Substitutions in a nanobody against a bacterial virulence factor domain-containing protein

The target was a bacterial virulence factor domain-containing protein, possibly a single domain of it.

Target sequence: MGSPSSAGARATASSSPRSPGSRSEGSRSPELTVISWRDIPAQVVGGSGRSATRVQLSERFQEAIDAAAMKAGLHGTDGYLGEWRRAALACGDDLAVAVSAEAERIEQTMTDDDLARLARAGGRENA

Starting nanobody, numbered sequentially along the chain: EVQLVESGGGLVQPGGSLTLSCAASGSDFDLLIMAWYRQAPGKKRELVAGILNSGRAVYMDSVKGRFTISRDNAKNSVYLQMNSLRAEDTAVYYCAAPEIATSPSASNFKYWGQGTLVTVSS

Structure prediction before any mutation:
Amino acid sequence: MGSPSSAGARATASSSPRSPGSRSEGSRSPELTVISWRDIPAQVVGGSGRSATRVQLSERFQEAIDAAAMKAGLHGTDGYLGEWRRAALACGDDLAVAVSAEAERIEQTMTDDDLARLARAGGRENA
Amino acid sequence: EVQLVESGGGLVQPGGSLTLSCAASGSDFDLLIMAWYRQAPGKKRELVAGILNSGRAVYMDSVKGRFTISRDNAKNSVYLQMNSLRAEDTAVYYCAAPEIATSPSASNFKYWGQGTLVTVSS
């Protein structure tokens, strides 16, 4: 079964007054962000700005990204910078716990063989 | 919103060195990637170097080995150490940062400084 991204990842909180137009549940609930180069993750971030909690994944992830970028012909180019992705995930209110749990989940589920396969495919899962 | 202010440009002789600085300010500021671009007169703006908040750097081929990008996350600042300067390095140098967005395909450099001129001439 798929690992949840963290305990309490789906918890939300909203304190905004009612608006007759609409409300965006995603913008009012706690979220973490997984930063990836193409499909290879690199960091997990909770919150924003100077107070954001960040966990850098272990070096094998960046090594896979470097190899994928070389394979794709993007190393040393503007195109490399343009392939960074962000994906938001709902999480519980304790961002530090949520970020650490998601980072650990990624570390445990993505093996060196998975990363080597992604690197050979230029960082794309469905190559 | 984010504001980027460059400094450190000037006139230098070929073979010389110069350090550019860029300070970022603003509320709710998260600079995953910061980059230096340059634009010489009559040419397209081009990437010089980029750096992640982890410290990992990328360089265009023509500056690799001569330029070093670094950052200080506590100060929200990025630096470009330029050594062994050549006449072709003459350009306005711009500090840039992407928009923090959830759009999957867009690492888009939305925030730009006003630029600092570097002139390399004998």
């Amino acid at each position: 079964m798929g690992s949840p991204s963290s305990a309490g990842a789906r918890a939300t909180a909203s304190s905004s007054p009612r608006s007759p137009g609409s409300r965006s549940e995603g913008s009012r609930s706690p979220e973490l962000t997984v930063i990836s180069w193409r499909d290879i993750p690199a960091q997990v971030v909770g919150g924003s700005g100077r107070s954001a909690t960040r966990v850098q994944l272990s070096e094998r992830f960046q090594e896979a990204i470097d190899a994928a970028a070389m394979k794709a012909g993007l190393h040393g180019t503007d195109g490399y910078l343009g392939e960074w992705r962000r994906a938001a995930l709902a999480c519980g209110d304790d961002l530090a716990v949520a970020v650490s749990a998601e980072a650990e989940r990624i570390e445990q589920t993505m093996t060196d063989d998975d990363l080597a396969r992604l690197a050979r495919a230029g960082g794309r899962e469905n190559a | 919103e984010v504001q980027l202010v460059e400094s450190g440009g000037g006139l230098v002789q070929p073979g010389g060195s110069l350090t550019l600085s860029c300070a970022a300010s603003g509320s709710d500021f998260d600079l995953l990637i910061m980059a230096w671009y340059r634009q010489a007169p009559g040419k397209k703006r081009e990437l010089v170097a980029g750096i992640l908040n982890s410290g990992r750097a990328v360089y265009m081929d023509s500056v690799k080995g001569r330029f070093t990008i670094s950052r200080d996350n506590a100060k929200n600042s990025v630096y470009l150490q330029m050594n062994s300067l050549r006449a072709e390095d003459t350009a306005v140098y711009y500090c840039a940062a992407p928009e923090i967005a959830t759009s999957p395909s867009a690492s888009n450099f939305k925030y730009w400084g006003q630029g600092t001129l570097v002139t390399v001439s004998s």

All structures and effects on binding described here came from computation, not from measurement.

1. The first candidate carried S105G in CDR3, where the binder's Ser105 only grazed Gly82 of the target. It was predicted to bind less avidly than the starting design, which remained the reference. Gly105 made faint contact with the target's Gly82 and Trp84, too small a change to explain the result, although glycine may have made the loop more flexible and costlier to order.

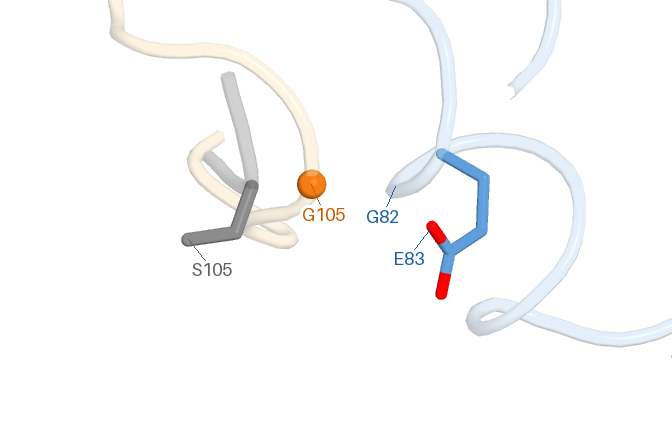
S105G beside target Gly82 and Glu83, with the old binder laid onto the new pose, the old side chain in gray, the new residue in orange and the target's residues in blue. These views use one predicted model apiece and draw its polar contacts as dashes; only those that persist from model to model count as bonds in the text.

2. T102R placed a long, positively charged side chain in CDR3, where Thr102 had lightly touched the target's Arg86. The variant showed poorer predicted binding than the reference and was dropped. It could not be placed reliably on the target, so repulsion between the two arginines remained only a conjecture.

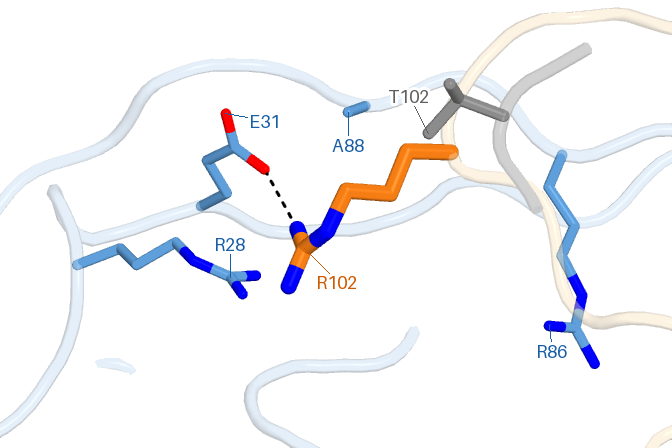
T102R with target Arg28, Glu31, Arg86 and Ala88.

3. P104W replaced a CDR3 proline that brushed the target's Trp84 and Arg85. With this substitution, the modelled complex appeared far less stable than the reference, and the proline was retained. No dependable binding geometry emerged. Since Pro104 made so little contact, its value may have lain in shaping the loop, or there may have been no room for an indole ring.

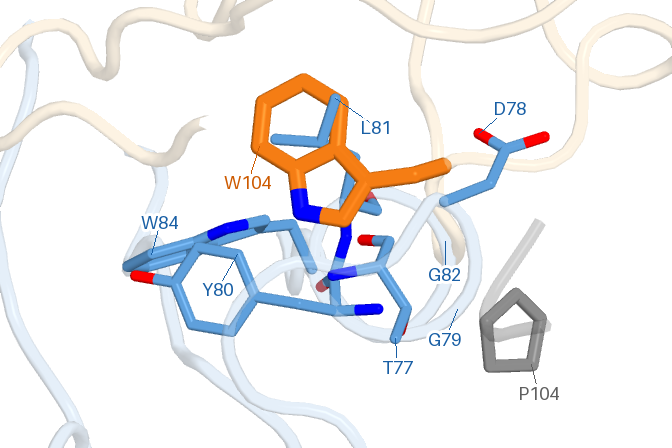
P104W, with the variant laid onto the earlier design's pose, beside target Thr77 through Gly82 and Trp84.

4. D28E+T102Y+F109Y altered two loops. In CDR1, Asp28 had skimmed the target's Ser48 and Gly49; in CDR3, Thr102 had grazed the target's Arg86 and Phe109 had rested against its Leu81. Predicted binding went down relative to the reference, and none of the substitutions was kept. The new contacts were uncertain, and the loss could not be assigned to any one change.

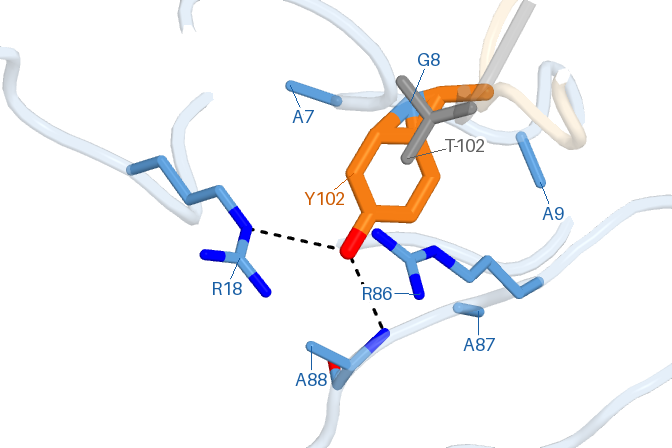
T102Y with target Ala7, Gly8, Ala9, Arg18, Arg86, Ala87 and Ala88.

5. The next candidate combined R56Y+Y59N+S105T. Arg56 in CDR2 had lain against Gln62 and formed a salt bridge with Asp66, both helical residues of the target, while the binder's Tyr59 and Ser105 had only just reached the target's Gly76 and Gly82, respectively. This binder was expected to bind less avidly than the reference and was set aside. Its position on the target was unresolved. Tyrosine could not have preserved the salt bridge, but that did not establish which substitution was responsible.

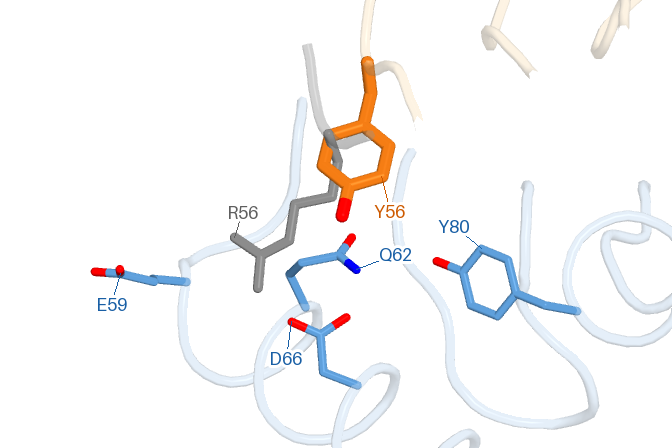
R56Y with target Glu59, Gln62, Asp66 and Tyr80.

6. L52F enlarged a CDR2 leucine that sat against Trp84, on a strand of the target. The variant showed much poorer computed binding, and Leu52 stayed. No trustworthy arrangement of the complex was obtained. Phenylalanine preserved the hydrophobic character of the position, which suggested that the difficulty lay in the size or flat shape of its ring.

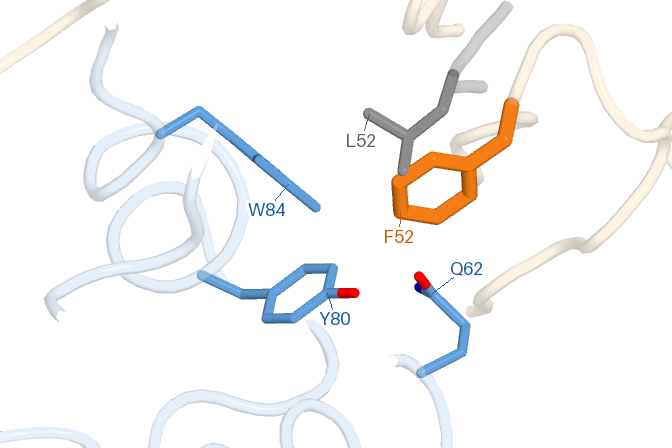
L52F with target Gln62, Tyr80 and Trp84.

7. L52W put a still larger ring in place of the same leucine, next to the target's Trp84. The complex carrying it appeared far less stable in the prediction than the reference, which was retained. Again the new contacts could not be defined. Taken together, the two aromatic substitutions suggested a confined space that accepted a branched aliphatic side chain more readily than a rigid ring.

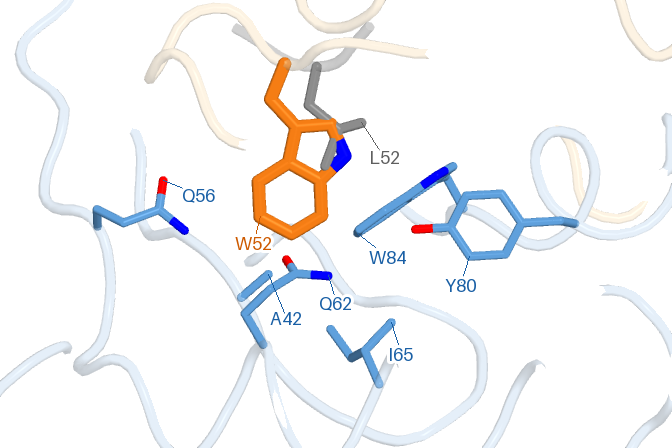
L52W with target Ala42, Gln56, Gln62, Ile65, Tyr80 and Trp84.

8. P98Y changed a proline near the start of CDR3 that had made no persistent contact with the target. Predicted binding went up, and this candidate became the reference. Tyr98 lay against the target's Gly82 and hydrogen-bonded to the backbone of Gly82 and Trp84. The binder also shifted: its Asp28, Asp30 and Ile100 settled against the target's Ser48, Gly49 and Ile35, respectively, while its Leu32 left Ile35. Glycine leaves the main chain accessible, so a ring tipped with a hydroxyl plausibly suited this surface, though the shift may also have contributed.

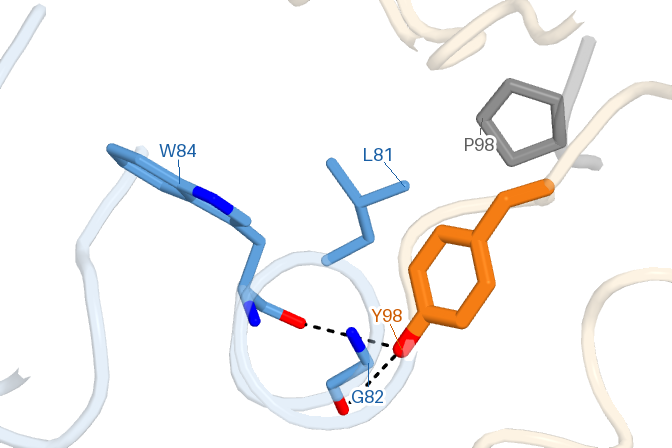
P98Y with target Leu81, Gly82 and Trp84.

9. D30S+R56K+I100V changed one residue in each CDR of the new reference. The binder's Asp30 had touched the target's Gly49 and paired with its Arg54, and Arg56 had touched the target's Gln62 and paired with its Asp66. Ile100 had contacted the target's Ile35, Arg85 and Arg86, with a backbone hydrogen bond to the last. The candidate was predicted to bind far less avidly than the reference and was discarded. Both salt bridges disappeared, although Lys56 still met Gln62. Val100 kept the backbone bond but exchanged Ile35 for the target's Trp84. Among other rearrangements, the binder's Tyr98 lost its hydrogen bond to Gly82, and its Lys110 gained a salt bridge with the target's Asp78. The lost polar contacts may have outweighed the gains, but no single cause was isolated.

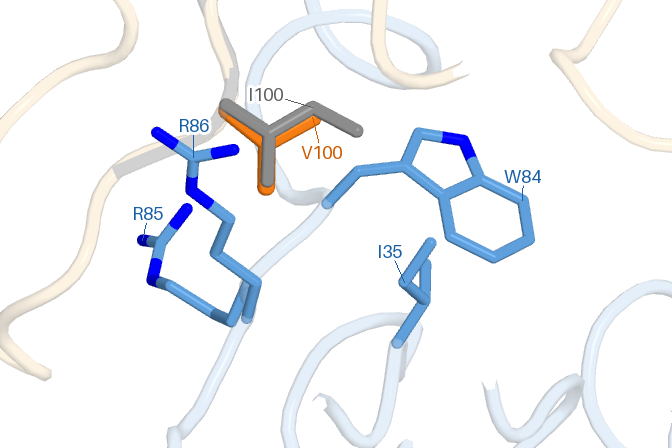
I100V with target Ile35, Trp84, Arg85 and Arg86.

10. N53D+V58T+Y98R altered CDR2 and CDR3. Asn53 had hydrogen-bonded to the target's Gln43, Val58 had leaned on the target's Tyr80 and Leu81, and Tyr98 had bonded to the target's backbone at Gly82 and Trp84. The variant showed better predicted binding and became the reference. Asp53 kept the bond to Gln43 and added a salt bridge with the target's Arg54. Thr58 preserved valine's packing and added a hydrogen bond to the backbone of the target's Gly76, whereas Arg98 merely brushed Gly82. Elsewhere, the binder's Leu47 and Arg56 gained contact with the target's Thr77 and Trp84, respectively, and its Asp28 left Ser48. The CDR2 substitutions, each adding a polar interaction with little change of shape, offered a plausible explanation, but none of the three was tested alone.

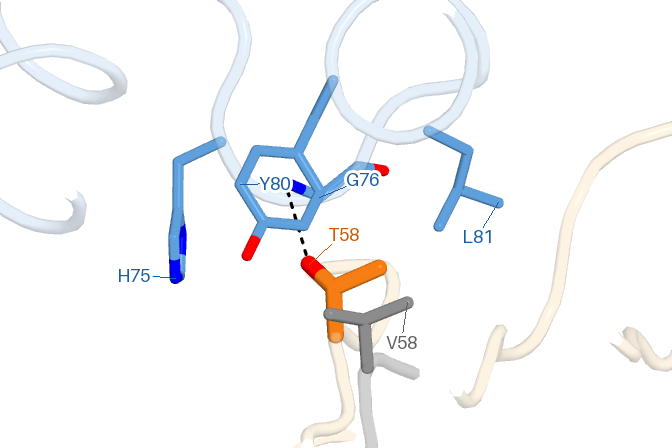
V58T with target His75, Gly76, Tyr80 and Leu81.

11. S54T+R98Y+S107T restored the tyrosine and turned two serines into threonines. Ser54 in CDR2 had lightly touched the target's Gln43 and Gln56; in CDR3, Arg98 had grazed the target's Gly82 and Ser107 had lacked a lasting partner. The modelled complex appeared far less stable than the reference, which stood. Tyr98 now rested on the target's Leu81 without regaining its backbone bonds, and the threonines added no contacts. The binder's Leu47, Arg56 and Thr58 lost their packing against the target's Asp78, Trp84 and Leu81, respectively. The branched threonines may have disturbed the loops, or tyrosine may have suited only its earlier surroundings.

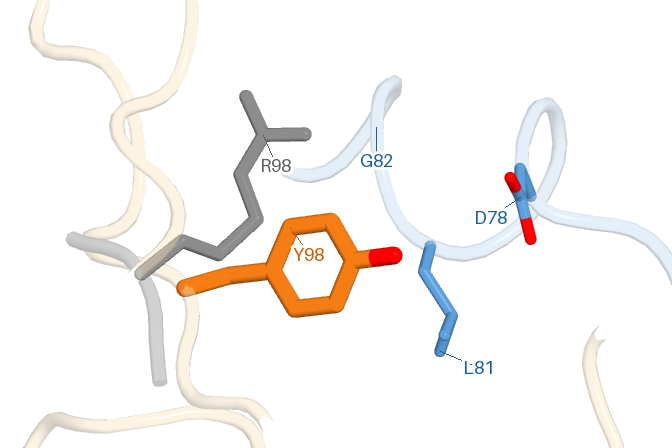
R98Y with target Asp78, Leu81 and Gly82.

12. T102S removed a methyl group from the binder's Thr102, which in this reference lay against the target's Arg86. Predicted binding was flat, and the reference was kept. Ser102 scarcely reached Arg86, suggesting that the threonine's packing contributed little.

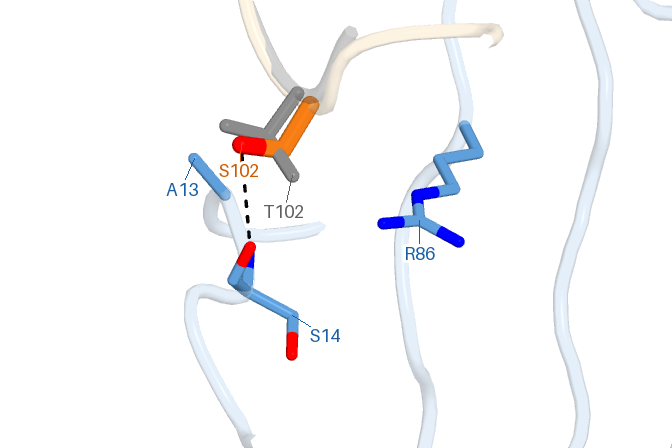
T102S with target Ala13, Ser14 and Arg86.

13. T102R was tried again, this time replacing a threonine in firmer contact with the target's Arg86. The binder was expected to bind about as avidly as the reference and did not replace it. Arg102 lay against Arg86, bringing like charges together, perhaps with solvent screening the repulsion. The contrast with candidate 2 indicated that the effect of this substitution depended on the rest of the binder.

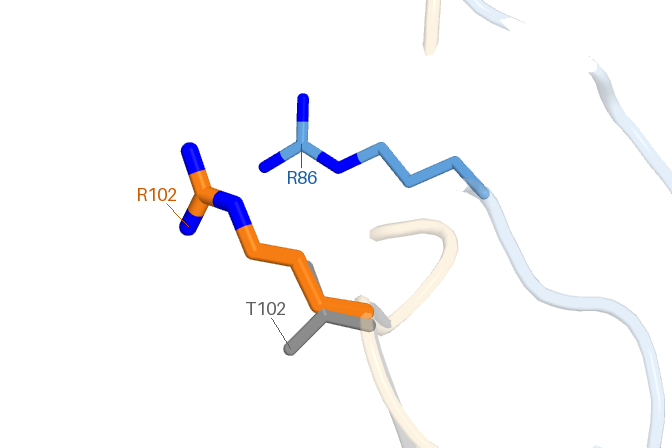
T102R with target Arg86.

14. R56Y was next made alone. The binder's Arg56 had contacted the target's Gln62 and Trp84, formed a salt bridge with its Asp66 and hydrogen-bonded to its Tyr80. The variant showed poorer computed binding and was not carried forward. Tyr56 retained only the contact with Gln62. The lost interactions were not necessarily the cause, since a bulky, rigid ring may itself have fitted poorly beside the target's helix.

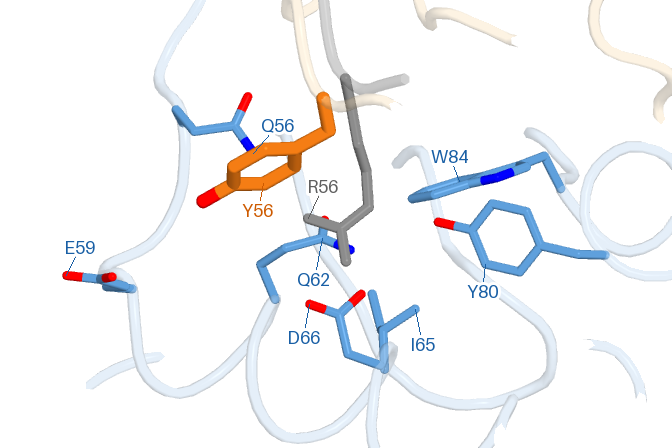
R56Y with target Gln56, Glu59, Gln62, Ile65, Asp66, Tyr80 and Trp84.

15. R56Q put a neutral amide in place of the same arginine, the partner of the target's Gln62, Asp66, Tyr80 and Trp84. The predicted complex appeared about as stable as the reference, which kept Arg56. Like tyrosine, the binder's Gln56 retained only the contact with Gln62. The salt bridge therefore seemed dispensable here, and the penalty for tyrosine more likely reflected its shape than the missing charge.

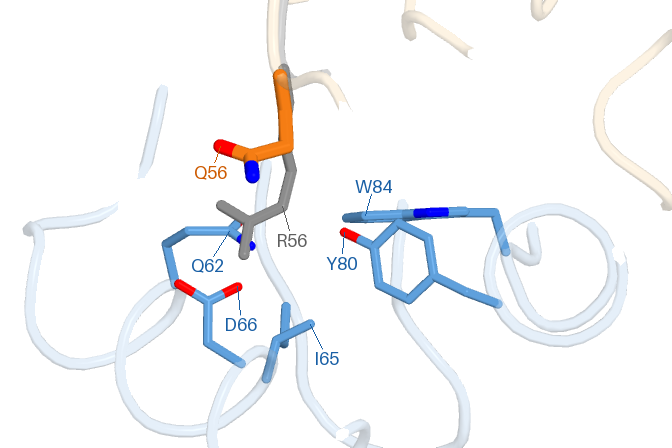
R56Q with target Gln62, Ile65, Asp66, Tyr80 and Trp84.

16. T102E introduced a negative charge where the binder's Thr102 met the target's Arg86. Computed binding was level with the reference, and the threonine stayed. Glu102 rested against Arg86 without forming a salt bridge. With serine, arginine and glutamate all tolerated in this background, the position was probably peripheral to recognition.

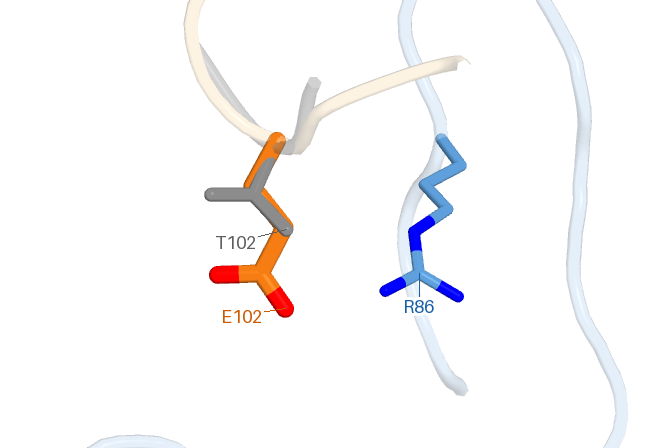
T102E with target Arg86.

The best design overall was candidate 10, which differed from the start by N53D+V58T+P98R. It was predicted to bind far better than the starting nanobody, and its interface was modelled with moderate confidence.

Final sequence: EVQLVESGGGLVQPGGSLTLSCAASGSDFDLLIMAWYRQAPGKKRELVAGILDSGRATYMDSVKGRFTISRDNAKNSVYLQMNSLRAEDTAVYYCAAREIATSPSASNFKYWGQGTLVTVSS

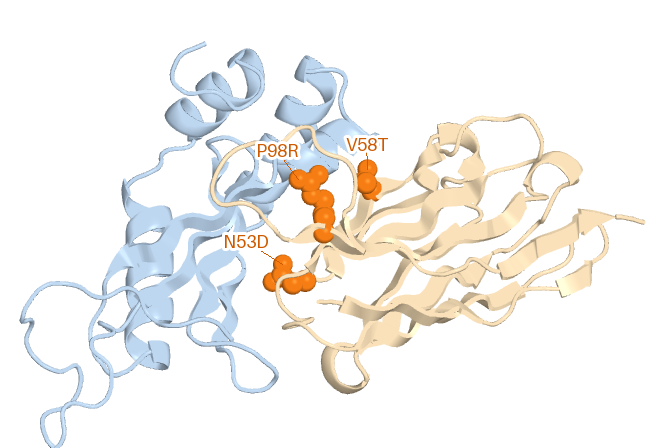
The whole final complex, with the target in pale blue, the binder in pale orange and the side chains changed by N53D+V58T+P98R as orange spheres.

The predictions favored a binder that covered the target's Tyr80, Leu81 and Trp84 with closely fitting, mostly nonpolar side chains. The binder's Ile33, Leu52 and Ile100 met Trp84, its Leu47 and Phe109 met Leu81, and its Thr58 spanned Tyr80 and Leu81. Around this patch, framework Tyr37 hydrogen-bonded to the target's Asp78, Asp30 in CDR1 bonded to the backbone of the target's Arg50, and the CDR3 backbone at Ile100 and Ala101 engaged the target's Arg86. Aspartate at binder position 53 and threonine at 58 added polar contacts without added bulk, although they were favored only as a set with Arg98. Tyrosine at 98 improved on proline in a setting where it could reach the target's backbone.

Binder position 56 accepted a flexible polar side chain, arginine or glutamine, and position 102 tolerated either charge in the final background. The predictions argued most strongly against aromatic rings at 52 and tryptophan at 104, and also against tyrosine at 56 and glycine at 105. Even conservative substitutions warranted caution when grouped, since D30S+R56K+I100V brought a large predicted loss.